# Designing a minibinder against a DUF1795 protein

The target is a DUF1795 domain-containing protein from a Planctomycetaceae bacterium, possibly a single domain of it.

Target sequence: MQRYKNHGIAFQYPEDWMLEEENNEGDTTITVTDGETSFWSLHLMRERPQVEEVIEEIETAFKGEYDEVDVERSIKQLARREAEAREISFVCLELVNTAFVRVFRTGRFTVMILCQATDHELEDARANFEAIADSLDVDLDGDILIS

Starting minibinder sequence: MRSRRRRRRRRRLPFLLIFLAAELRQLAVRYREYRSEFIEIRRALRRNPEEAVRALEEFIRRVERSEDDRELRKQLKALLALFMRRLREREEAQ

Co-folded model of the target and the binder:
Amino acid sequence: MQRYKNHGIAFQYPEDWMLEEENNEGDTTITVTDGETSFWSLHLMRERPQVEEVIEEIETAFKGEYDEVDVERSIKQLARREAEAREISFVCLELVNTAFVRVFRTGRFTVMILCQATDHELEDARANFEAIADSLDVDLDGDILIS
Amino acid sequence: MRSRRRRRRRRRLPFLLIFLAAELRQLAVRYREYRSEFIEIRRALRRNPEEAVRALEEFIRRVERSEDDRELRKQLKALLALFMRRLREREEAQ
Repeated sequence: MQRYKNHGIAFQYPEDWMLEEENNEGDTTITVTDGETSFWSLHLMRERPQVEEVIEEIETAFKGEYDEVDVERSIKQLARREAEAREISFVCLELVNTAFVRVFRTGRFTVMILCQATDHELEDARANFEAIADSLDVDLDGDILIS
Repeated sequence: MRSRRRRRRRRRLPFLLIFLAAELRQLAVRYREYRSEFIEIRRALRRNPEEAVRALEEFIRRVERSEDDRELRKQLKALLALFMRRLREREEAQ
């Protein structure tokens, strides 16, 4: 396992996966990919939008871009807290894809995790996505300037 | 008014770019012969969307003469239309 640590977050990801980081107007996007079609990404939003706003935006984005979008709602544990979660099934390039969204808000930023796999890769990808998510640590307790 | 507009646009995240990158990864796997071209386009998209459009247009021109790549040509032209739509949306957000 490789380790990422920066911007008040840390996580581990597979040795043969590639990591890319983008910074745009104070927001950070980190993406890890397996060299095939699967990816896991983490998005830090410094303006701290409400969780419900982020969820509405991502669902709207999927429905505006893809066909046969189906959304299943749940709550999941992530980084020792509850996160709003969505499992989104959709058709992309004639293949069924599943995306997993988890969103929670901290005193420093709102965090969105977005990961996705084609139907062919889903069983193995889900295990990898869970391992990455289980390793996620977010620095929000006690050393963050929040009111 | 400007503050509200900026806030709505910033919350939109780069979903369009995320979806395009995912689609390019899937095409790279489906058309492994052209894997390096799709990787280059994805990287250009991250740097400069106009550069990505030009790279895609050049790629389309190269494959237009191939009768064996009819489905690929269709998918590349559809992808170009999406790039052009998303580039226009990005310019309007500025």

All structures here were modelled, so every effect on binding is a prediction rather than a measurement.

## Along the binder's first helix

The first candidate, R10L+L13F+E23Y+R86K, was predicted to bind about as tightly as its parent, the starting design. F13 reached the target's M45, P49, E53 and E57. Y23 avoided E23's like-charge pairing with target E65 and met L93, but gave up a hydrogen bond to Y66. The binder's salt bridges from R10 to E47 and R86 to E65 also disappeared. Gains and losses may have cancelled, and the parent stayed.

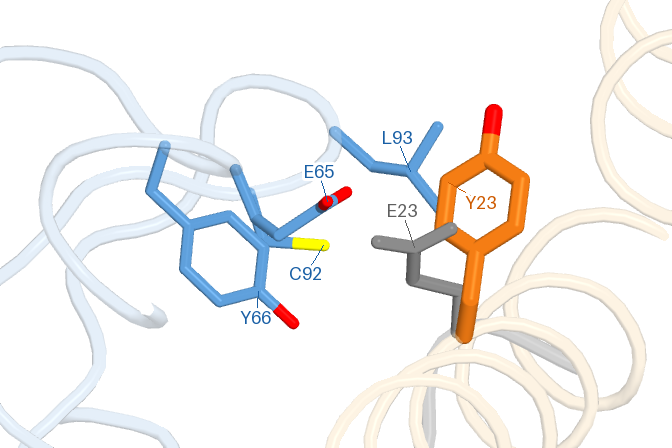
E23Y near target E65, Y66, C92 and L93, with the old side chain gray, the new one orange and target residues blue. In every panel, a dashed line is a polar contact in that particular model; the text goes by what most predictions agree on, which may be fewer bonds.

Q26I left predicted stability essentially unchanged and was not kept. Binder Q26 had lain against target T37 and T118 and hydrogen-bonded to N97. Isoleucine cannot form that bond, but it retained both threonine contacts and reached L93, suggesting that this site accepts polar or nonpolar side chains.

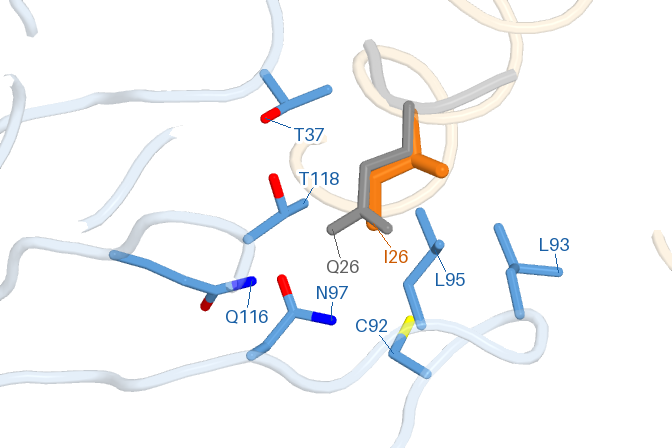
Q26I among target T37, L93, N97 and T118.

With L16N, the modelled interface neither improved nor deteriorated. Binder L16 had only grazed target E65, and asparagine found no lasting partner, so there was apparently little to lose. The parent remained.

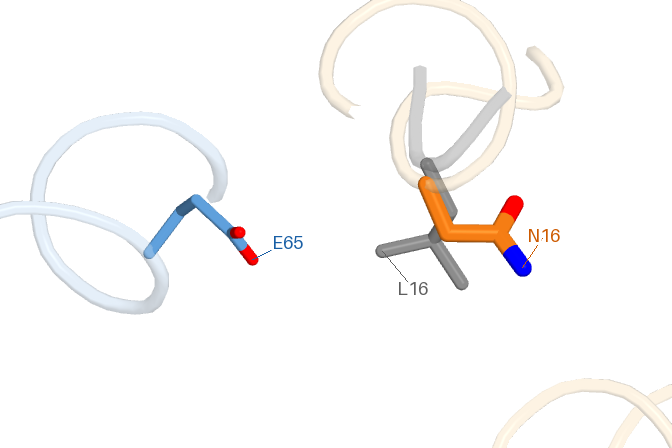
L16N beside target E65.

R10H+F19Y+V29S was predicted to destabilize the complex severely and was dropped. In the parent, R10 paired with target E47, V29 rested against E36 and T37, and F19 sat among A61, F62, E65 and Y66. The candidate could not be placed reliably, so its contacts are unknown. Tyrosine's hydroxyl might suit the largely nonpolar site of F19 poorly, but no mutation was isolated.

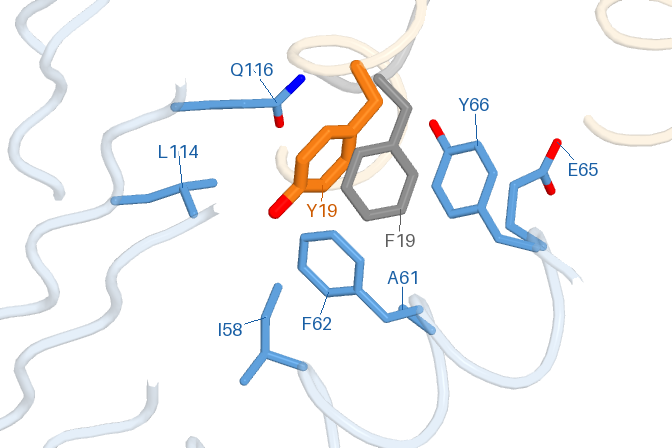
F19Y with target A61, F62, E65 and Y66.

The modelled interface deteriorated with R10K+R30L+R35S, which was also discarded. K10 remained positive and switched its salt bridge from target E47 to E25. Binder R30 and R35 had hydrogen-bonded to the backbone of target loop residues L93 and G35, respectively, and neither replacement held a steady contact. Losing these loop anchors is a plausible cause.

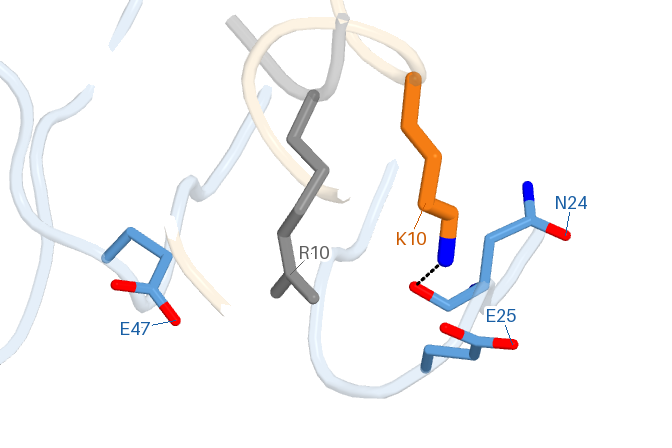
R10K near target N24, E25 and E47.

R10N+F15D+I18S+F19Y was predicted to bind far more weakly, and the parent stood. No dependable binding arrangement emerged. Binder F15 had rested against target E57, I58, A61 and M112, and I18 against F39 and H43. Aspartate and serine would strip away much of that hydrophobic surface, with D15 also bringing negative charge near E57. The contributions of these and the accompanying mutations cannot be separated.

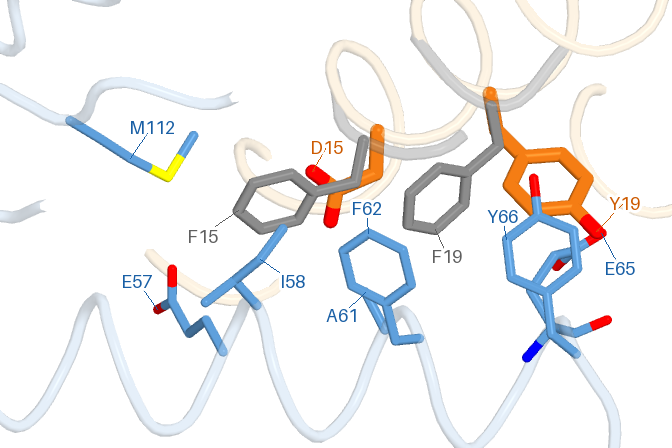
F15D and F19Y, laid onto the parent's pose, near target E57, A61, F62, Y66 and M112.

P14L was predicted to stabilize the complex and became the new parent. Proline had no steady target contact, and leucine only brushed target T29 and H43, although binder R7 gained a contact with E47 and R10 a salt bridge to E25. Proline lacks the backbone NH used in helical hydrogen bonding, so removing it probably regularized the helix just before F15, I18 and F19.

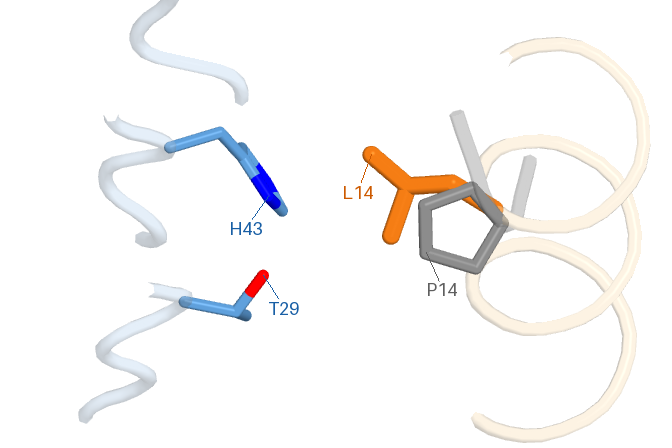
P14L beside target T29 and H43.

## The fourth helix and the target's L93 loop

S3R+Q75F+L82K improved the modelled interface and was carried forward. Binder Q75 had lacked a steady partner, whereas F75 lay against target L93 and E94. Nearby, binder K74 gained a salt bridge to E94 and R30 reached L95. R3 made no lasting contact, and K82 only skimmed target E65 and Y66. Fuller engagement of the loop may explain the gain, but the credit belongs to the set.

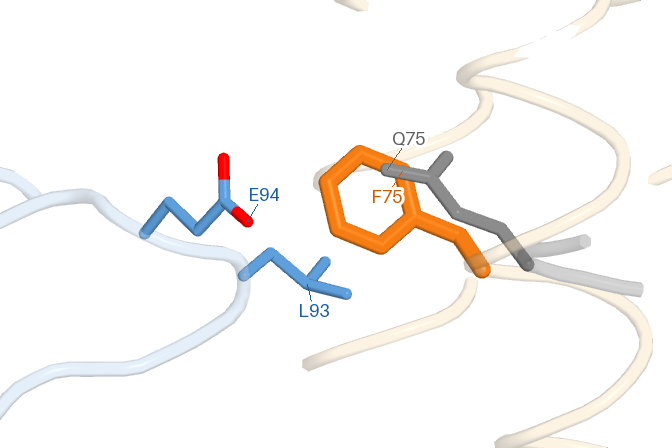
Q75F against target L93 and E94.

L17P+F75I+R85H was predicted to bind more weakly and was not adopted. I75 kept only a faint touch on target L93, and the K74 bridge to E94 vanished. H85 lost the arginine's salt bridge to target E65, though binder K82 formed one instead. L17 had scarcely met target E22, but proline there could disrupt the first helix, making backbone distortion a reasonable suspect.

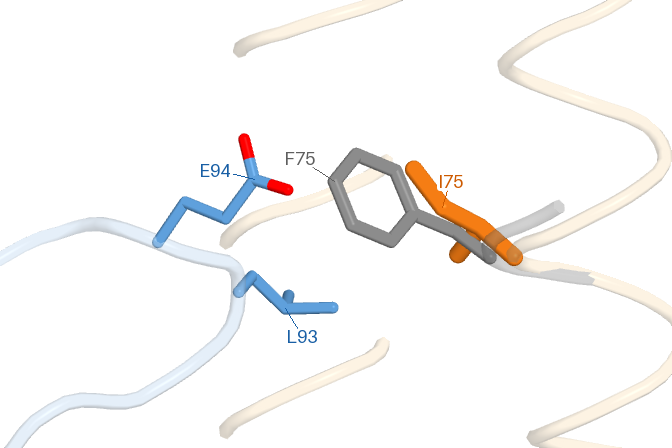
F75I beside target L93 and E94.

## The middle of the first helix and its neighbours

A22G+E23D+Q26R+L27A was predicted to destabilize the complex, leaving the parent in place. R26 exchanged its predecessor's hydrogen bond to target N97 for bonds to Y66 and Q116. Meanwhile, G22 and A27 largely withdrew from target F39 and L93, D23 kept its Y66 bond but lost C92, and binder R30 released the L93 backbone. The new polar bonds apparently could not offset looser packing, and glycine may also have weakened the helix.

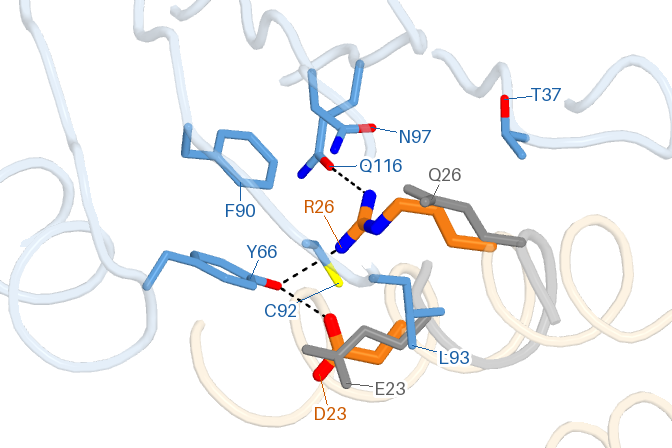
Q26R and E23D among target T37, Y66, F90, C92, N97 and Q116.

Predicted binding held steady with F15Y+I18W+R46F+F75Y, and the parent was retained. Y15 hydrogen-bonded to target E57 but lost M112, which W18 picked up while keeping H43 and leaving F39 and L114. Y75 added a hydrogen bond to target E94, whereas F46 traded a salt bridge with E20 for contact with E22. These sites seem to tolerate the new aromatic side chains, at least together.

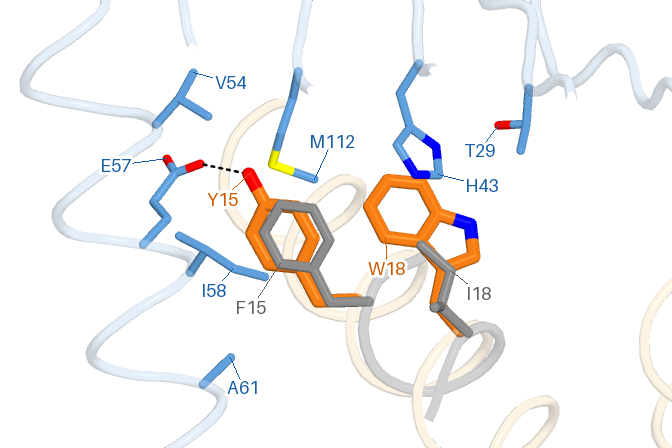
F15Y and I18W near target H43, E57, I58, A61 and M112.

The modelled interface deteriorated sharply with F19M+A22T+L27M+R30L, which was rejected. M19 kept most of the phenylalanine's partners but lost target I58. T22 left target F39 for a hydrogen bond to Q116, while binder I18 also lost F39 and E23 lost its bond to Y66. M27 still met target L93, but L30 let go of the loop. Disturbed central packing and the missing backbone bond may have compounded each other.

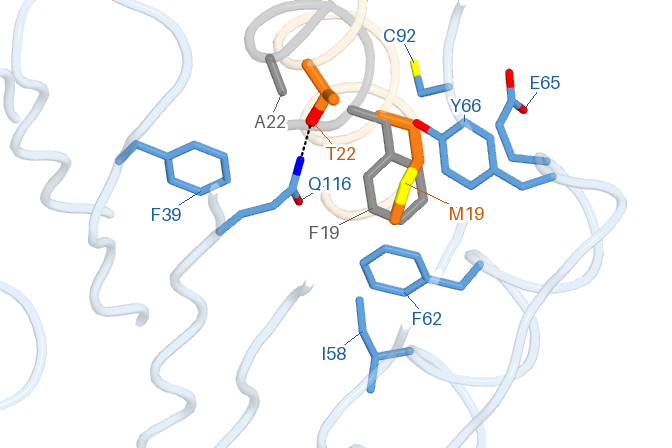
F19M and A22T among target F39, I58, F62, Y66 and Q116.

## Charged edges and loop contacts

R7E+A21L+E71R+M84Q was predicted to bind more tightly and became the parent. Binder E71 had faced the like charge of target E94, and R71 turned that repulsion into a salt bridge. R7E did the reverse at target E47, while positions 21 and 84 had no steady target contact before or after. The E94 pairing is the most visible advantage, although the contacts alone do not explain why the balance was favorable.

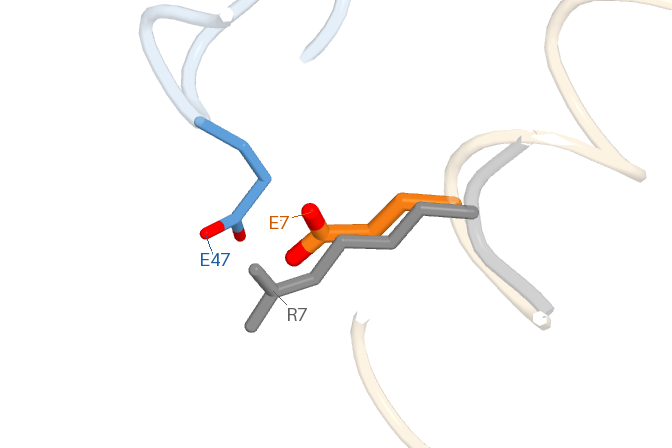
R7E beside target E47.

E7G+V29A+R30Q+F75Q made no appreciable difference to the modelled interface and was not kept. G7 removed the repulsion with target E47, and A29 only grazed E36 and T37. Q75 still met target L93 but lost E94, as did binder K74, so the aromatic ring appears dispensable in this setting. Q30 lost target L95 yet preserved the hydrogen bond to the L93 backbone, which may be why it was tolerated when candidates carrying L30 were not.

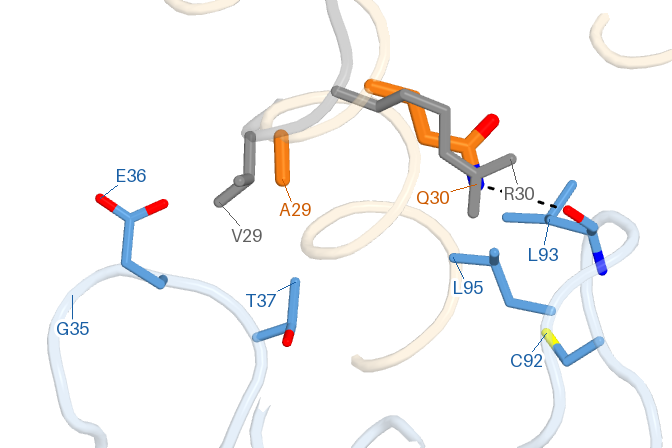
R30Q and V29A near target E36, T37, L93 and L95.

Q26I+Y31F+K74R+E89M was predicted to leave the complex about equally stable, so the parent stayed. I26 again exchanged the bond to target N97 for contact with L93. R74 maintained the salt bridge to target E94, and positions 31 and 89 had no lasting target partners in either form.

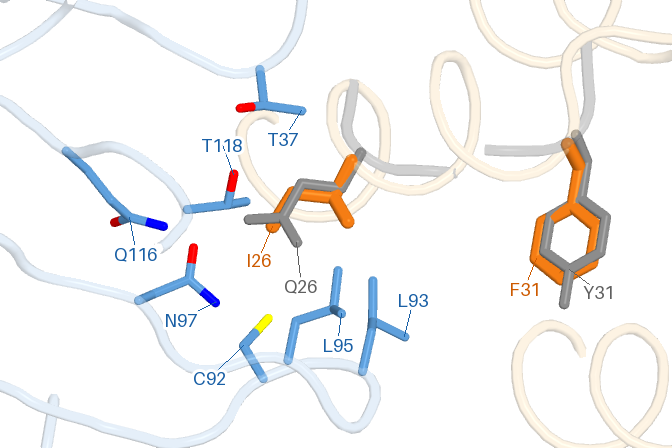
Q26I and Y31F, with target T37, L93, N97 and T118.

## What the target favors

The best design carried S3R+R7E+P14L+A21L+E71R+Q75F+L82K+M84Q. It was predicted to bind far more tightly than the starting design, with a confidently modelled interface.

Final sequence: MRRRRRERRRRRLLFLLIFLLAELRQLAVRYREYRSEFIEIRRALRRNPEEAVRALEEFIRRVERSEDDRRLRKFLKALLAKFQRRLREREEAQ

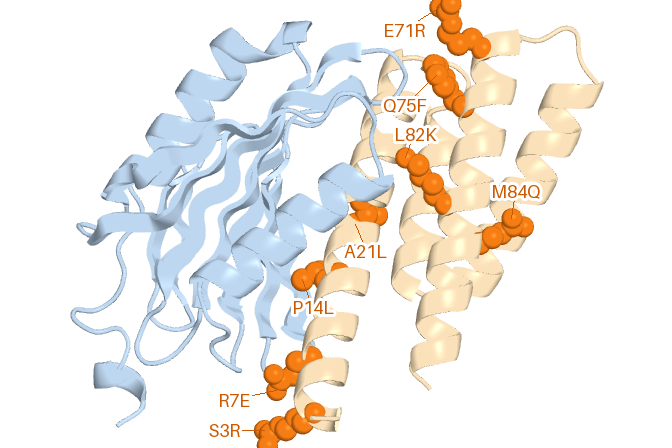
The final complex, with the target pale blue, the binder pale orange and side chains that differ from the start as orange spheres.

The predictions favor an unbroken first helix with a hydrophobic face. Binder F15 and F19 cover the target helix around I58, A61 and F62, while I18 and the small A22 meet F39 on the strands. Tyrosine at 15 and tryptophan at 18 were tolerated together, but every candidate that replaced F19 fared far worse, always alongside other mutations.

Around this core, the models favor E23 bonded to target Y66, glutamine or isoleucine at 26, leucine at 27 against L93, and arginine or glutamine at 30 to hold the L93 backbone. The acidic rim suits positive side chains: binder R8 and R11 near target E53 and E57, R46 near E20 and E22, R85 near E65, and R71 and K74 near E94.

The predictions argue against proline in the first helix, small polar or acidic replacements in its hydrophobic face, leucine at 30, and giving up central packing for extra hydrogen bonds.